The target was the allosteric (dimerisation) domain of 2-isopropylmalate synthase, LeuA, from Actinomycetota: MFERPAIISIEESAAEDHTRVAITLSWHDERYRGEAVGLSDPALRPRLVGEATLRAVEQVAHNRIRLRLGAVATTDLGPSQVAMAQVELDGDNGPFVGSALLKDRDASAATVRAVLDAINRRLEQVL

The starting binder was a 123-residue nanobody: QVQLVESGGGLVQAGGSLRLSCAASESISRFDFMGWFRQAPGPEREFVATISSDGSETYYRNSVKGRFTISRDNAKNTVYLQMNNMKPEDTAVYYCAASFRFSMLLAEQYDYWGQGTQVTVSS

Predicted structure:
């Protein structure tokens, strides 16, 4: 089974006109941080979470890959909610799609997991 | 090696309009986001507006929302800022900026910058 980066923290801070999201991942006893900043708009929050996650993953890979977020969404699936992410990798066929169930209505954590799920097998090839 | 050149600045009376243009030396479809910042007398550049590579996402500073419109014309490698109902507070040097990734509010995340064009709004 491929070992995967683990989520250490998801930090969200909002000022009146902007929101900062920082994601910290763990890989082989090292920590890697990614950030994204955007307007304080609830609709933008999942995009910021996804962007910060990709920035952290690029640090895990020591910038050997460049990742672009195509889309993020959360949707109902019967009694559950699912986060979905579409990710593109420079120089590869795409897009790649990942998903994760929300736990305790935590959309941010689910979005991080969906992004990681989308790129899991490609990340294995560079780590 | 990417060059961005702003034009369209000048003097306008309060309530008036100006349109700024930013011409790029190569295809603007390469950038994930392009945008406008401004710097009034003082040290800080403030975010004004940004637009995604395909034009589907636009974001504005709250103080200009409804008055300013960002757009792009990929065939002309040009980004525009239409500024309507201008106020003295809009007086600044306006800069065009471009980034290879999602970037919105933080000037330091933009990779390329123009030289700036002065906009002055008289009361």
């Amino acid at each position: 089974m491929f070992e995967r980066p683990a989520i250490i923290s998801i930090e969200e801070s909002a000022a009146e006109d902007h929101t900062r999201v920082a994601i910290t991942l763990s890989w082989h006893d090292e920590r890697y941080r990614g950030e994204a900043v955007g307007l304080s708009d609830p609709a933008l929050r999942p995009r910021l979470v996804g962007e910060a996650t990709l920035r952290a993953v690029e640090q895990v890979a020591h910038n050997r890959i460049r990742l672009r977020l195509g889309a993020v969404a959360t949707t109902d699936l019967g009694p559950s909610q699912v986060a979905m992410a579409q990710v593109e990798l420079d120089g590869d066929n795409g897009p790649f799609v990942g998903s994760a169930l929300l736990k305790d209505r935590d959309a941010s954590a689910a979005t991080v997991r969906a992004v990681l799920d989308a790129i899991n097998r490609r990340l294995e090839q560079v780590l | 090696q990417v060059q961005l050149v702003e034009s369209g600045g000048g003097l306008v009376q309060a309530g008036g309009s100006l349109r700024l243009s930013c011409a790029a030396s190569e295809s603007i479809s390469r950038f994930d986001f392009m945008g406008w910042f401004r710097q009034a007398p003082g040290p800080e550049r403030e975010f004004v507006a940004t637009i995604s590579s395909d034009g589907s996402e636009t974001y504005y500073r709250n103080s200009v929302k409804g008055r300013f419109t960002i757009s792009r014309d990929n065939a002309k490698n040009t980004v525009y800022l239409q500024m309507n109902n201008m106020k003295p507070e809009d007086t600044a040097v306006y800069y065009c900026a471009a980034s290879f990734r999602f970037s919105m509010l933080l000037a330091e995340q933009y990779d390329y910058w123009g030289q700036g064009t002065q906009v002055t709004v008289s009361s």

The target's site combined a strand surface (His18, Val37, Gly38, Leu39), helical leucines (Leu44, Leu48) and a charged stretch (Arg47, Glu51, Arg55, Glu58, Arg66, Arg68). The nanobody met it mainly through CDR3, with help from CDR1 and CDR2. Numbering ran sequentially along each chain, without an antibody scheme. Every structure and change in binding here came from computation, not experiment. Each mutant carried swaps in the binder and was compared with the working design, the best so far.

## Mutant 1: Phe102Val

Phe102, in CDR3, lay against the target's Arg47, Leu48 and Glu51. Phe102Val was a probable impairment to binding and was dropped. No reliable bound structure emerged, but valine was probably too short to cover the leucine and the nonpolar stems of its charged neighbours as the ring had.

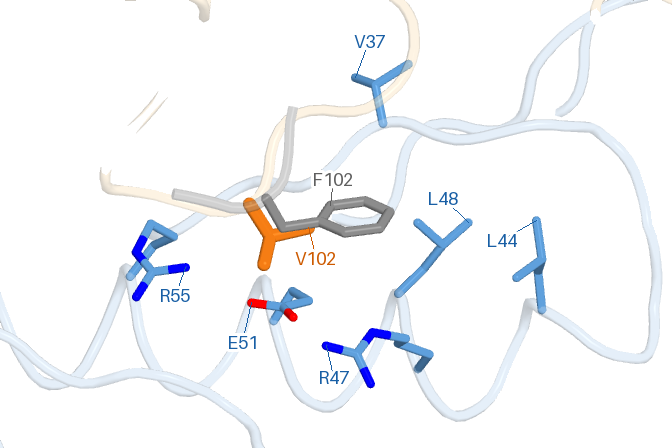
Phe102Val by the target's Arg47, Leu48 and Glu51, with the old side chain gray, the new one orange and target residues blue. The close-ups each come from a single predicted structure, whose polar contacts are dashed; the text goes by what most predictions agree on, which may be fewer bonds.

## Mutant 2: Asp32Glu and Leu105Tyr

Asp32, in CDR1, formed a salt bridge with the target's Arg68, while Leu105, in CDR3, rested on the target's His18, Val37, Gly38 and Leu39. The two swaps left the nanobody a much stronger predicted binder, and this became the working design.

Glu32 only grazed the target's Arg47 and Arg68. Tyr105 gave up Leu39, kept the other partners, and reached the target's Asp17, packing against it and forming a hydrogen bond. That reach may have helped, but neither swap could be credited alone.

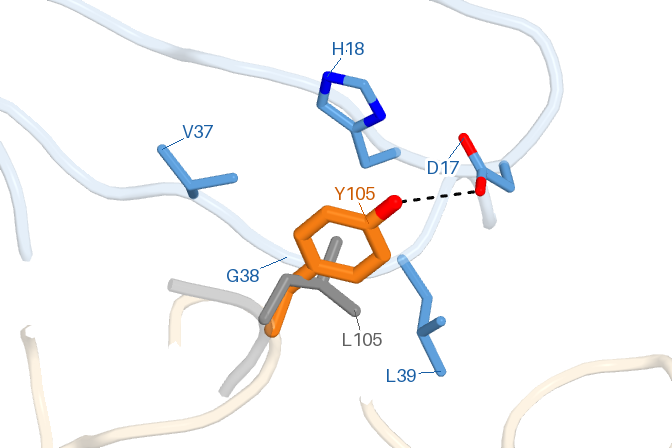
Leu105Tyr beside the target's Asp17, His18, Val37, Gly38 and Leu39.

## Mutant 3: Arg101Trp and Met104Trp

In CDR3, Arg101 formed a salt bridge with the target's Glu58, leaned on Arg55 and sat near the like charge of Arg66. Met104 covered the target's Gly38, Leu39 and Leu44. Against the working design, this mutant's predicted binding was judged far worse, and it could not be placed with confidence. Losing the charge pair, crowding the interface with two bulky rings, or both could have been responsible.

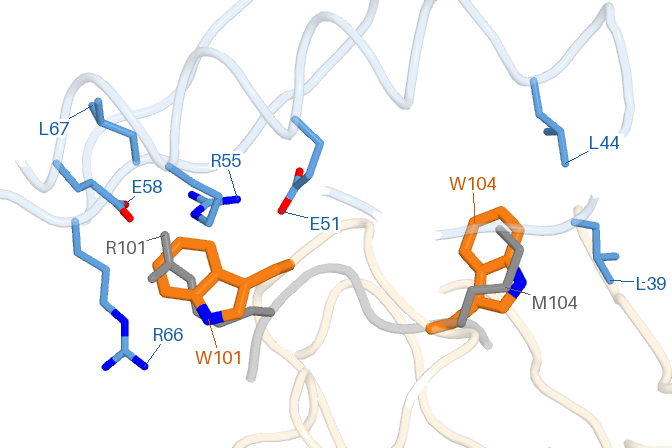
Arg101Trp and Met104Trp among the target's Leu39, Leu44, Arg55, Glu58 and Arg66.

## Mutant 4: Met104Leu and Tyr105Leu

Met104 lay across the target's Gly38, Leu39 and Leu44, and Tyr105 spanned Asp17, His18, Val37 and Gly38. With leucine at both positions, the modelled hold on the target was much looser, and no dependable pose was found. Leucine at 105 had been tolerated in the starting binder, which cast some suspicion on branched leucine replacing flexible Met104, though the swaps were not separated.

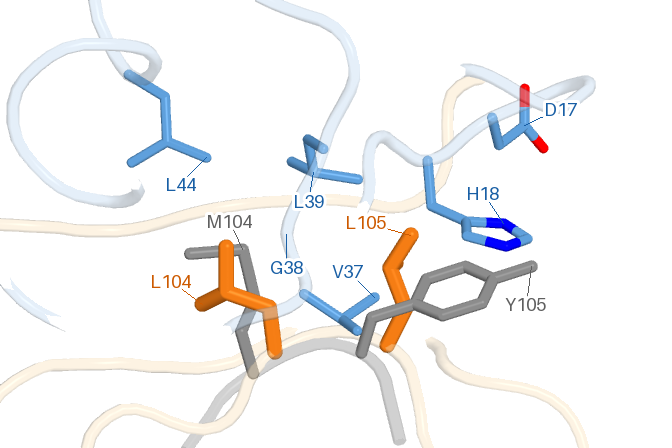
Met104Leu and Tyr105Leu near the target's Asp17, His18, Val37, Gly38, Leu39 and Leu44.

## Mutant 5: Tyr59Lys

Tyr59, in CDR2, had by now a single packing partner, the target's Leu44. Tyr59Lys amounted to a large downgrade in predicted binding. The mutant's position on the target was uncertain, but a flexible, charged chain was plausibly a poor substitute for a flat ring against leucine.

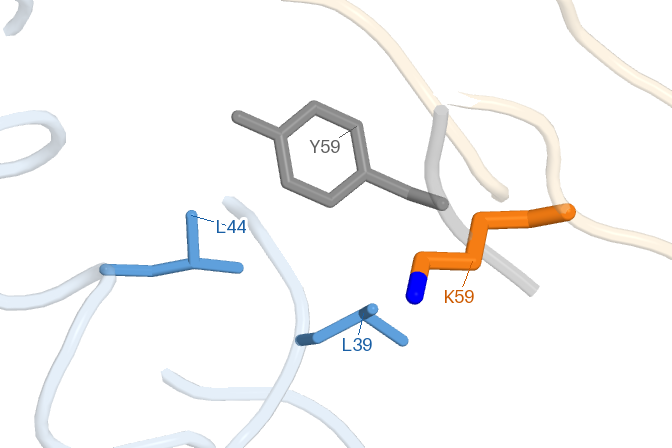
Tyr59Lys next to the target's Leu39 and Leu44.

## Mutant 6: Arg101Asn

Arg101 paired with the target's Glu58 despite the nearby positive charges of Arg55 and Arg66. With Arg101Asn, the binder was expected to bind far worse, and no convincing complex formed in the model. A short, neutral amide would have removed any repulsion, so the result suggested that arginine's reach and salt bridge were worth more than that relief.

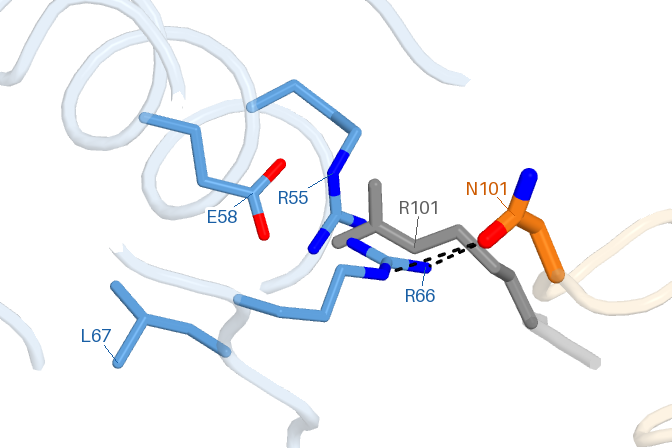
Arg101Asn near the target's Arg55, Glu58, Arg66 and Leu67.

## Mutant 7: Tyr105Val

Tyr105 hydrogen-bonded to the target's Asp17 and also touched His18, Val37 and Gly38. Tyr105Val was a probable improvement in binding and entered the working design, alongside Glu32.

Val105 let go of Asp17 and sat on the target's His18, Val37, Gly38 and Leu39, the same partners as the original leucine. The hydrogen bond had therefore been dispensable. A compact side chain may simply have fitted this strand surface more snugly.

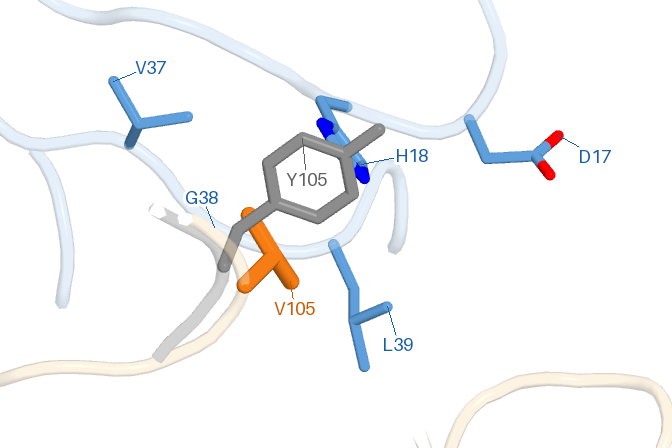
Tyr105Val beside the target's Asp17, His18, Val37, Gly38 and Leu39.

## Mutant 8: Glu57Gln and Tyr59Asn

In CDR2, Glu57 formed a salt bridge with the target's Arg47, and Tyr59 rested on Leu44. The two amides made for a far weaker predicted binder.

Gln57 lost the bridge and merely brushed the target's Leu44, while Asn59 shifted to Leu39. The binder's Glu32 also lost its packing against Arg68, as did Met104 against Leu39. Removing both a charge and a ring apparently disturbed contacts beyond CDR2.

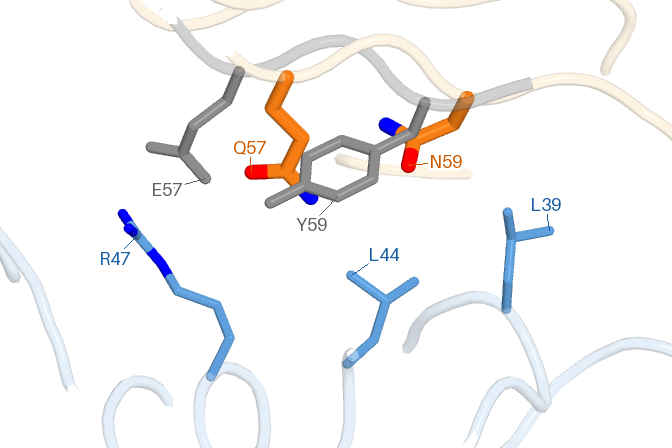
Glu57Gln and Tyr59Asn by the target's Leu39, Leu44 and Arg47.

## Mutant 9: Tyr59Phe

Tyr59 met the target's Leu44, and this swap removed only its hydroxyl. Set against the working design, Tyr59Phe was judged worse in computed binding. Phe59 still lay on the target's Leu44 and added Leu39, so the contacts did not explain the loss. The hydroxyl seemed to matter, although it had no evident target partner.

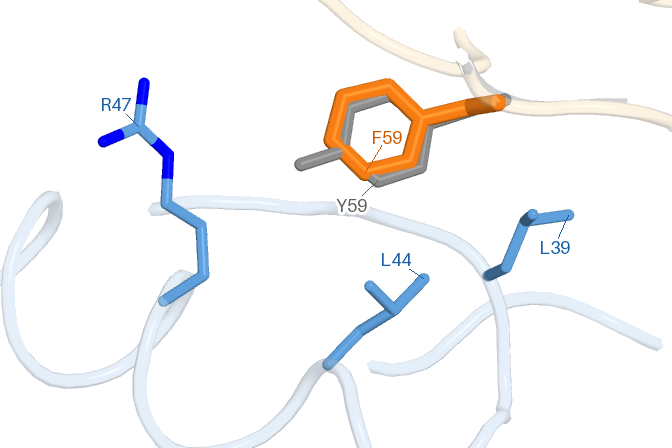
Tyr59Phe near the target's Leu39, Leu44 and Arg47.

## Mutant 10: Leu106Ile

Leu106, in CDR3, touched the target's Val37. Changing it to isoleucine made the predicted hold much looser. Ile106 kept that contact, and the binder's Tyr59 even gained one with the target's Leu39, leaving no visible cause. Branching closer to the backbone may have altered the loop's shape.

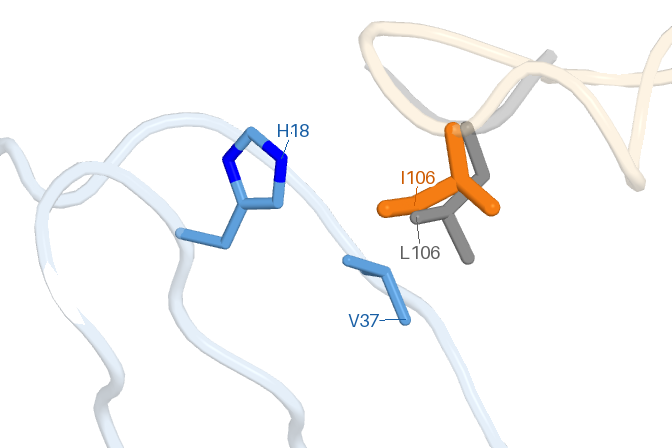
Leu106Ile beside the target's His18 and Val37.

## Mutant 11: Arg101Tyr and Val105Leu

Arg101 bridged to the target's Glu58 and now lay against Arg66, while Val105 covered His18, Val37, Gly38 and Leu39. This pair was a steep downgrade to modelled binding and gave no trustworthy pose. Loss of the salt bridge was a plausible cause, in keeping with Arg101Asn, but the larger side chain at 105 could also have contributed.

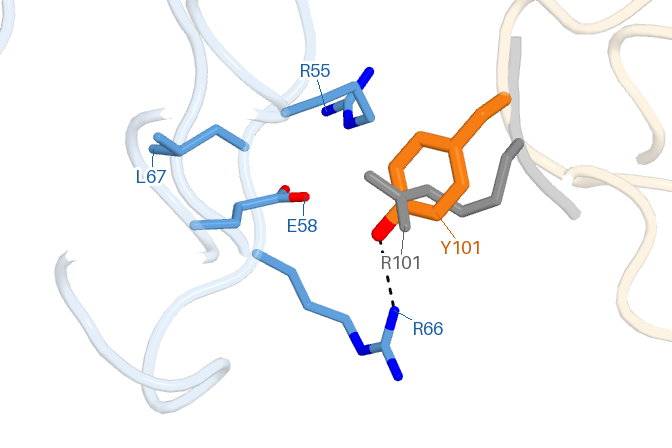
Arg101Tyr near the target's Arg55, Glu58, Arg66 and Leu67.

## Mutant 12: Ser103Ala

Ser103 sat in CDR3 between Phe102 and Met104, with no lasting target contact. With Ser103Ala, the binder was predicted to bind better, and the swap joined the working design.

Ala103 made no persistent contact either, but the binder's Arg101 gained a hydrogen bond to the backbone of the target's Leu67. The benefit was probably indirect, with alanine favouring a loop shape that presented its neighbours well.

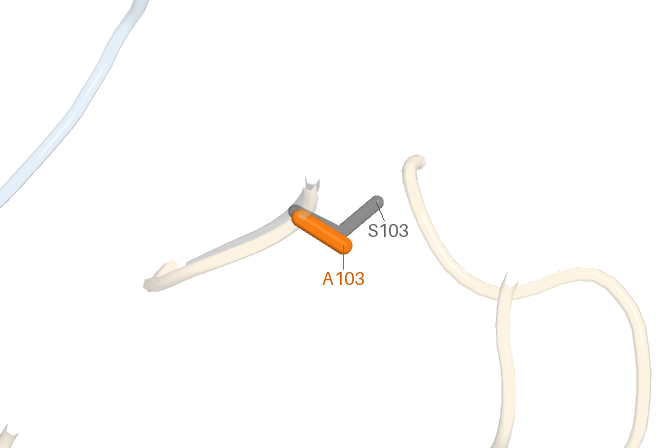
Ser103Ala, with no target residue close enough to be drawn.

## Mutant 13: Leu106Pro

Leu106 still rested on the target's Val37. Leu106Pro was a probable impairment to binding, and a large one. Pro106 stayed on Val37, but the binder's Val105 lost its own contact there, while the binder's Arg61 gained a salt bridge with the target's Asp17. Proline's constrained backbone may have reshaped CDR3 at a cost the new bridge could not repay.

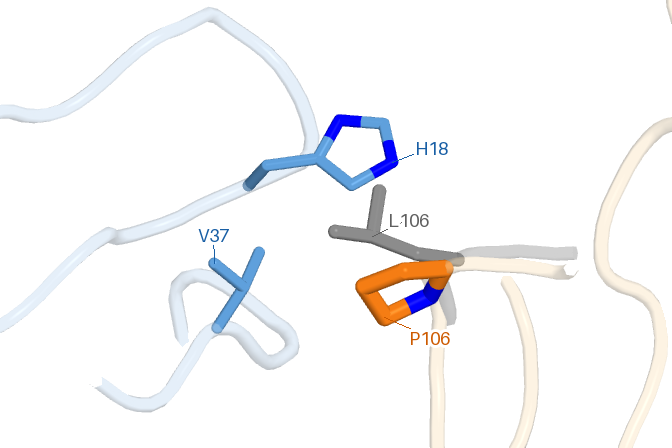
Leu106Pro beside the target's His18 and Val37.

## Mutant 14: Glu57Arg and Tyr59Phe

Glu57 paired with the target's Arg47, and Tyr59 touched Leu44. These swaps left a much weaker binder in the prediction.

Arg57 hydrogen-bonded to the backbone of the target's Gly70 but pressed against the like charge of Arg47. Phe59 stayed on Leu44, while the binder's Arg101 lost its Arg66 packing and its bond to Leu67. Tyr59Phe alone had cost less, albeit in an earlier design, so the charge reversal probably added to the damage.

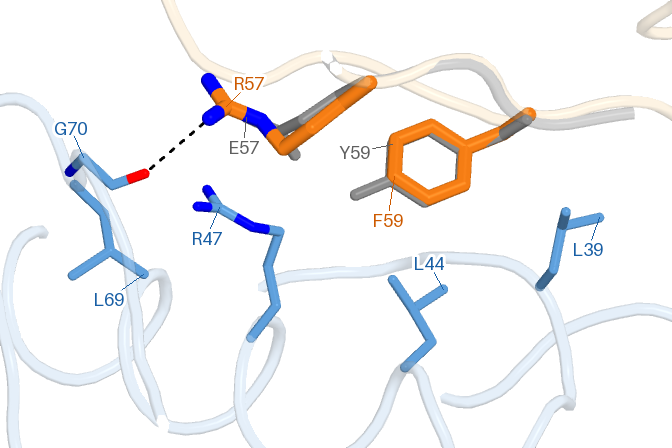
Glu57Arg and Tyr59Phe near the target's Leu39, Leu44, Arg47 and Gly70.

## Mutant 15: Tyr59Ile

Tyr59 again offered its ring to the target's Leu44. Compared with the working design, Tyr59Ile was rated far worse in predicted binding, with no confidently placed complex. Hydrophobicity alone was evidently insufficient. The milder loss with phenylalanine suggested that the ring's shape mattered here.

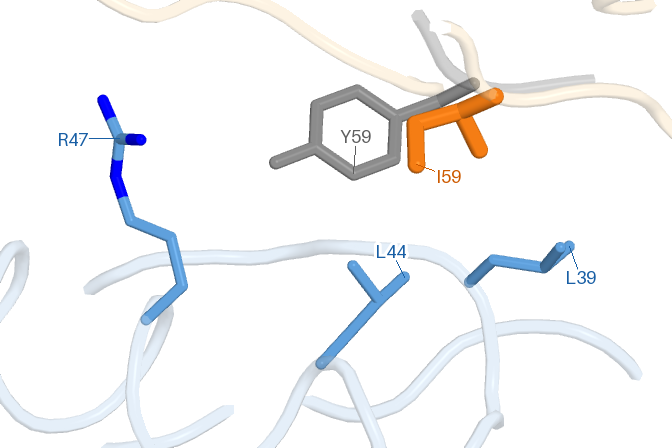
Tyr59Ile by the target's Leu39, Leu44 and Arg47.

## Mutant 16: Phe102Asp

Phe102 covered the target's Arg47, Leu48 and Glu51. Aspartate in its place made the computed hold far looser, and the binding arrangement was unresolved. Although it could in principle pair with Arg47, aspartate would leave Leu48 poorly covered and bring negative charge near Glu51, which may explain a steeper loss than with valine.

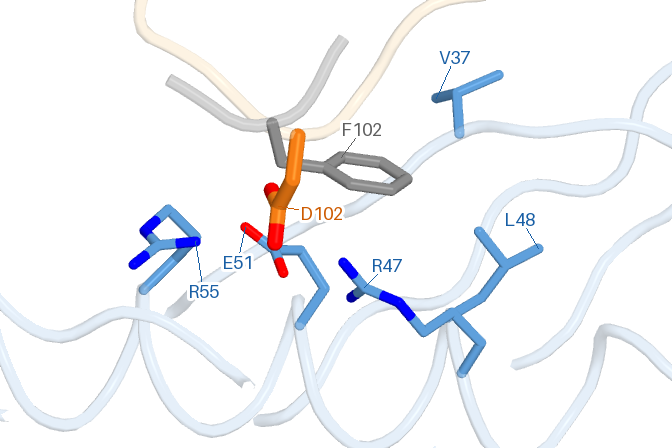
Phe102Asp laid onto the earlier design's pose, near the target's Arg47, Leu48 and Glu51.

## Mutant 17: Met104Ser

Met104 stretched over the target's Gly38, Leu39 and Leu44. Met104Ser was a major downgrade to expected binding and yielded no reliable pose. Small, polar serine probably could not fill this nonpolar space between strand and helix.

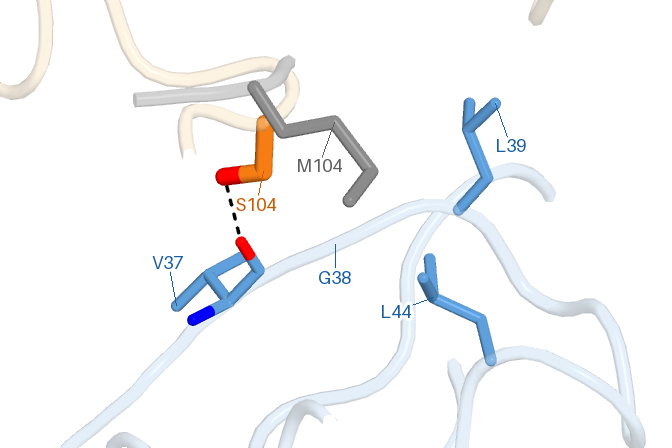
Met104Ser beside the target's Val37, Gly38, Leu39 and Leu44.

## Mutant 18: Glu57Tyr and Tyr59Leu

Glu57 held its salt bridge to the target's Arg47, and Tyr59 its contact with Leu44. With both swapped, the binder was predicted to bind much worse and could not be positioned with confidence. The mutant lacked both the acid at 57 and the ring at 59, and either loss might have been enough.

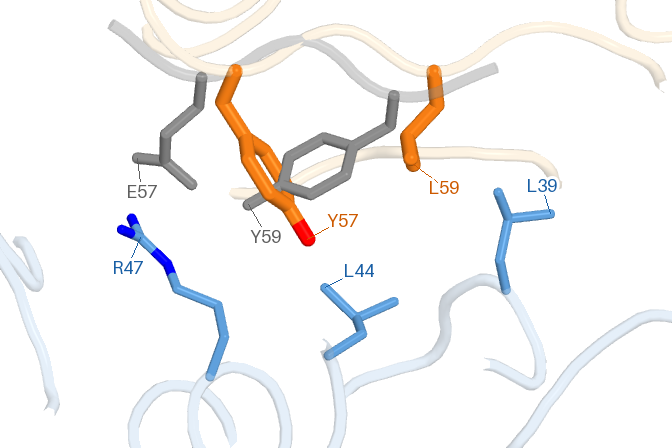
Glu57Tyr and Tyr59Leu near the target's Leu39, Leu44 and Arg47.

## The final design and the target's preferences

The best design overall was mutant 12, which differed from the start by Asp32Glu, Ser103Ala and Leu105Val: QVQLVESGGGLVQAGGSLRLSCAASESISRFEFMGWFRQAPGPEREFVATISSDGSETYYRNSVKGRFTISRDNAKNTVYLQMNNMKPEDTAVYYCAASFRFAMVLAEQYDYWGQGTQVTVSS

Its predicted binding was far better than the starting binder's, with moderate confidence in the modelled interface. Glu32 lay against the target's Arg68 but near the like charge of Glu51, and its own contribution was never isolated. The binder's framework Phe47 also touched the target's Leu39.

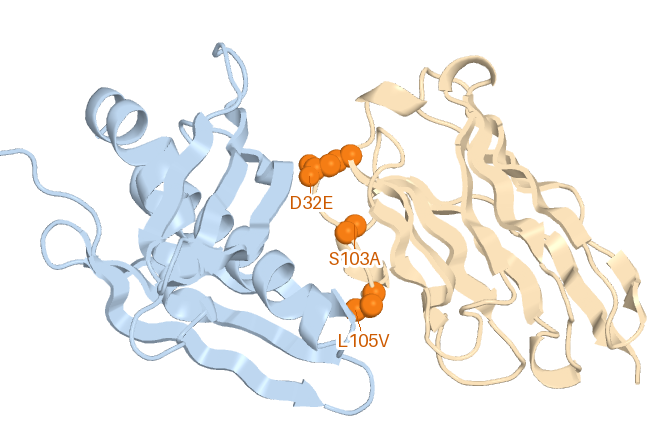
The final complex, with the target pale blue, the binder pale orange and the side chains that differ from the start as orange spheres.

The predictions favoured a closely fitted, mostly nonpolar CDR3. That meant an aromatic Phe102 over the target's Arg47, Leu48 and Glu51, a long, flexible Met104 across Gly38, Leu39 and Leu44, a compact Val105 on the strands, and Leu106 against Val37. Alanine was preferred to serine at 103, probably for the loop's shape.

Around that core, they favoured Tyr59 on the target's Leu44 and two complementary charges: Arg101 for the target's Glu58, and Glu57 for its Arg47, although position 57 was only ever changed together with 59. They argued against small or polar replacements at 102 and 104, removing either charge, isoleucine or proline at 106, and every substitute tried for Tyr59, even phenylalanine.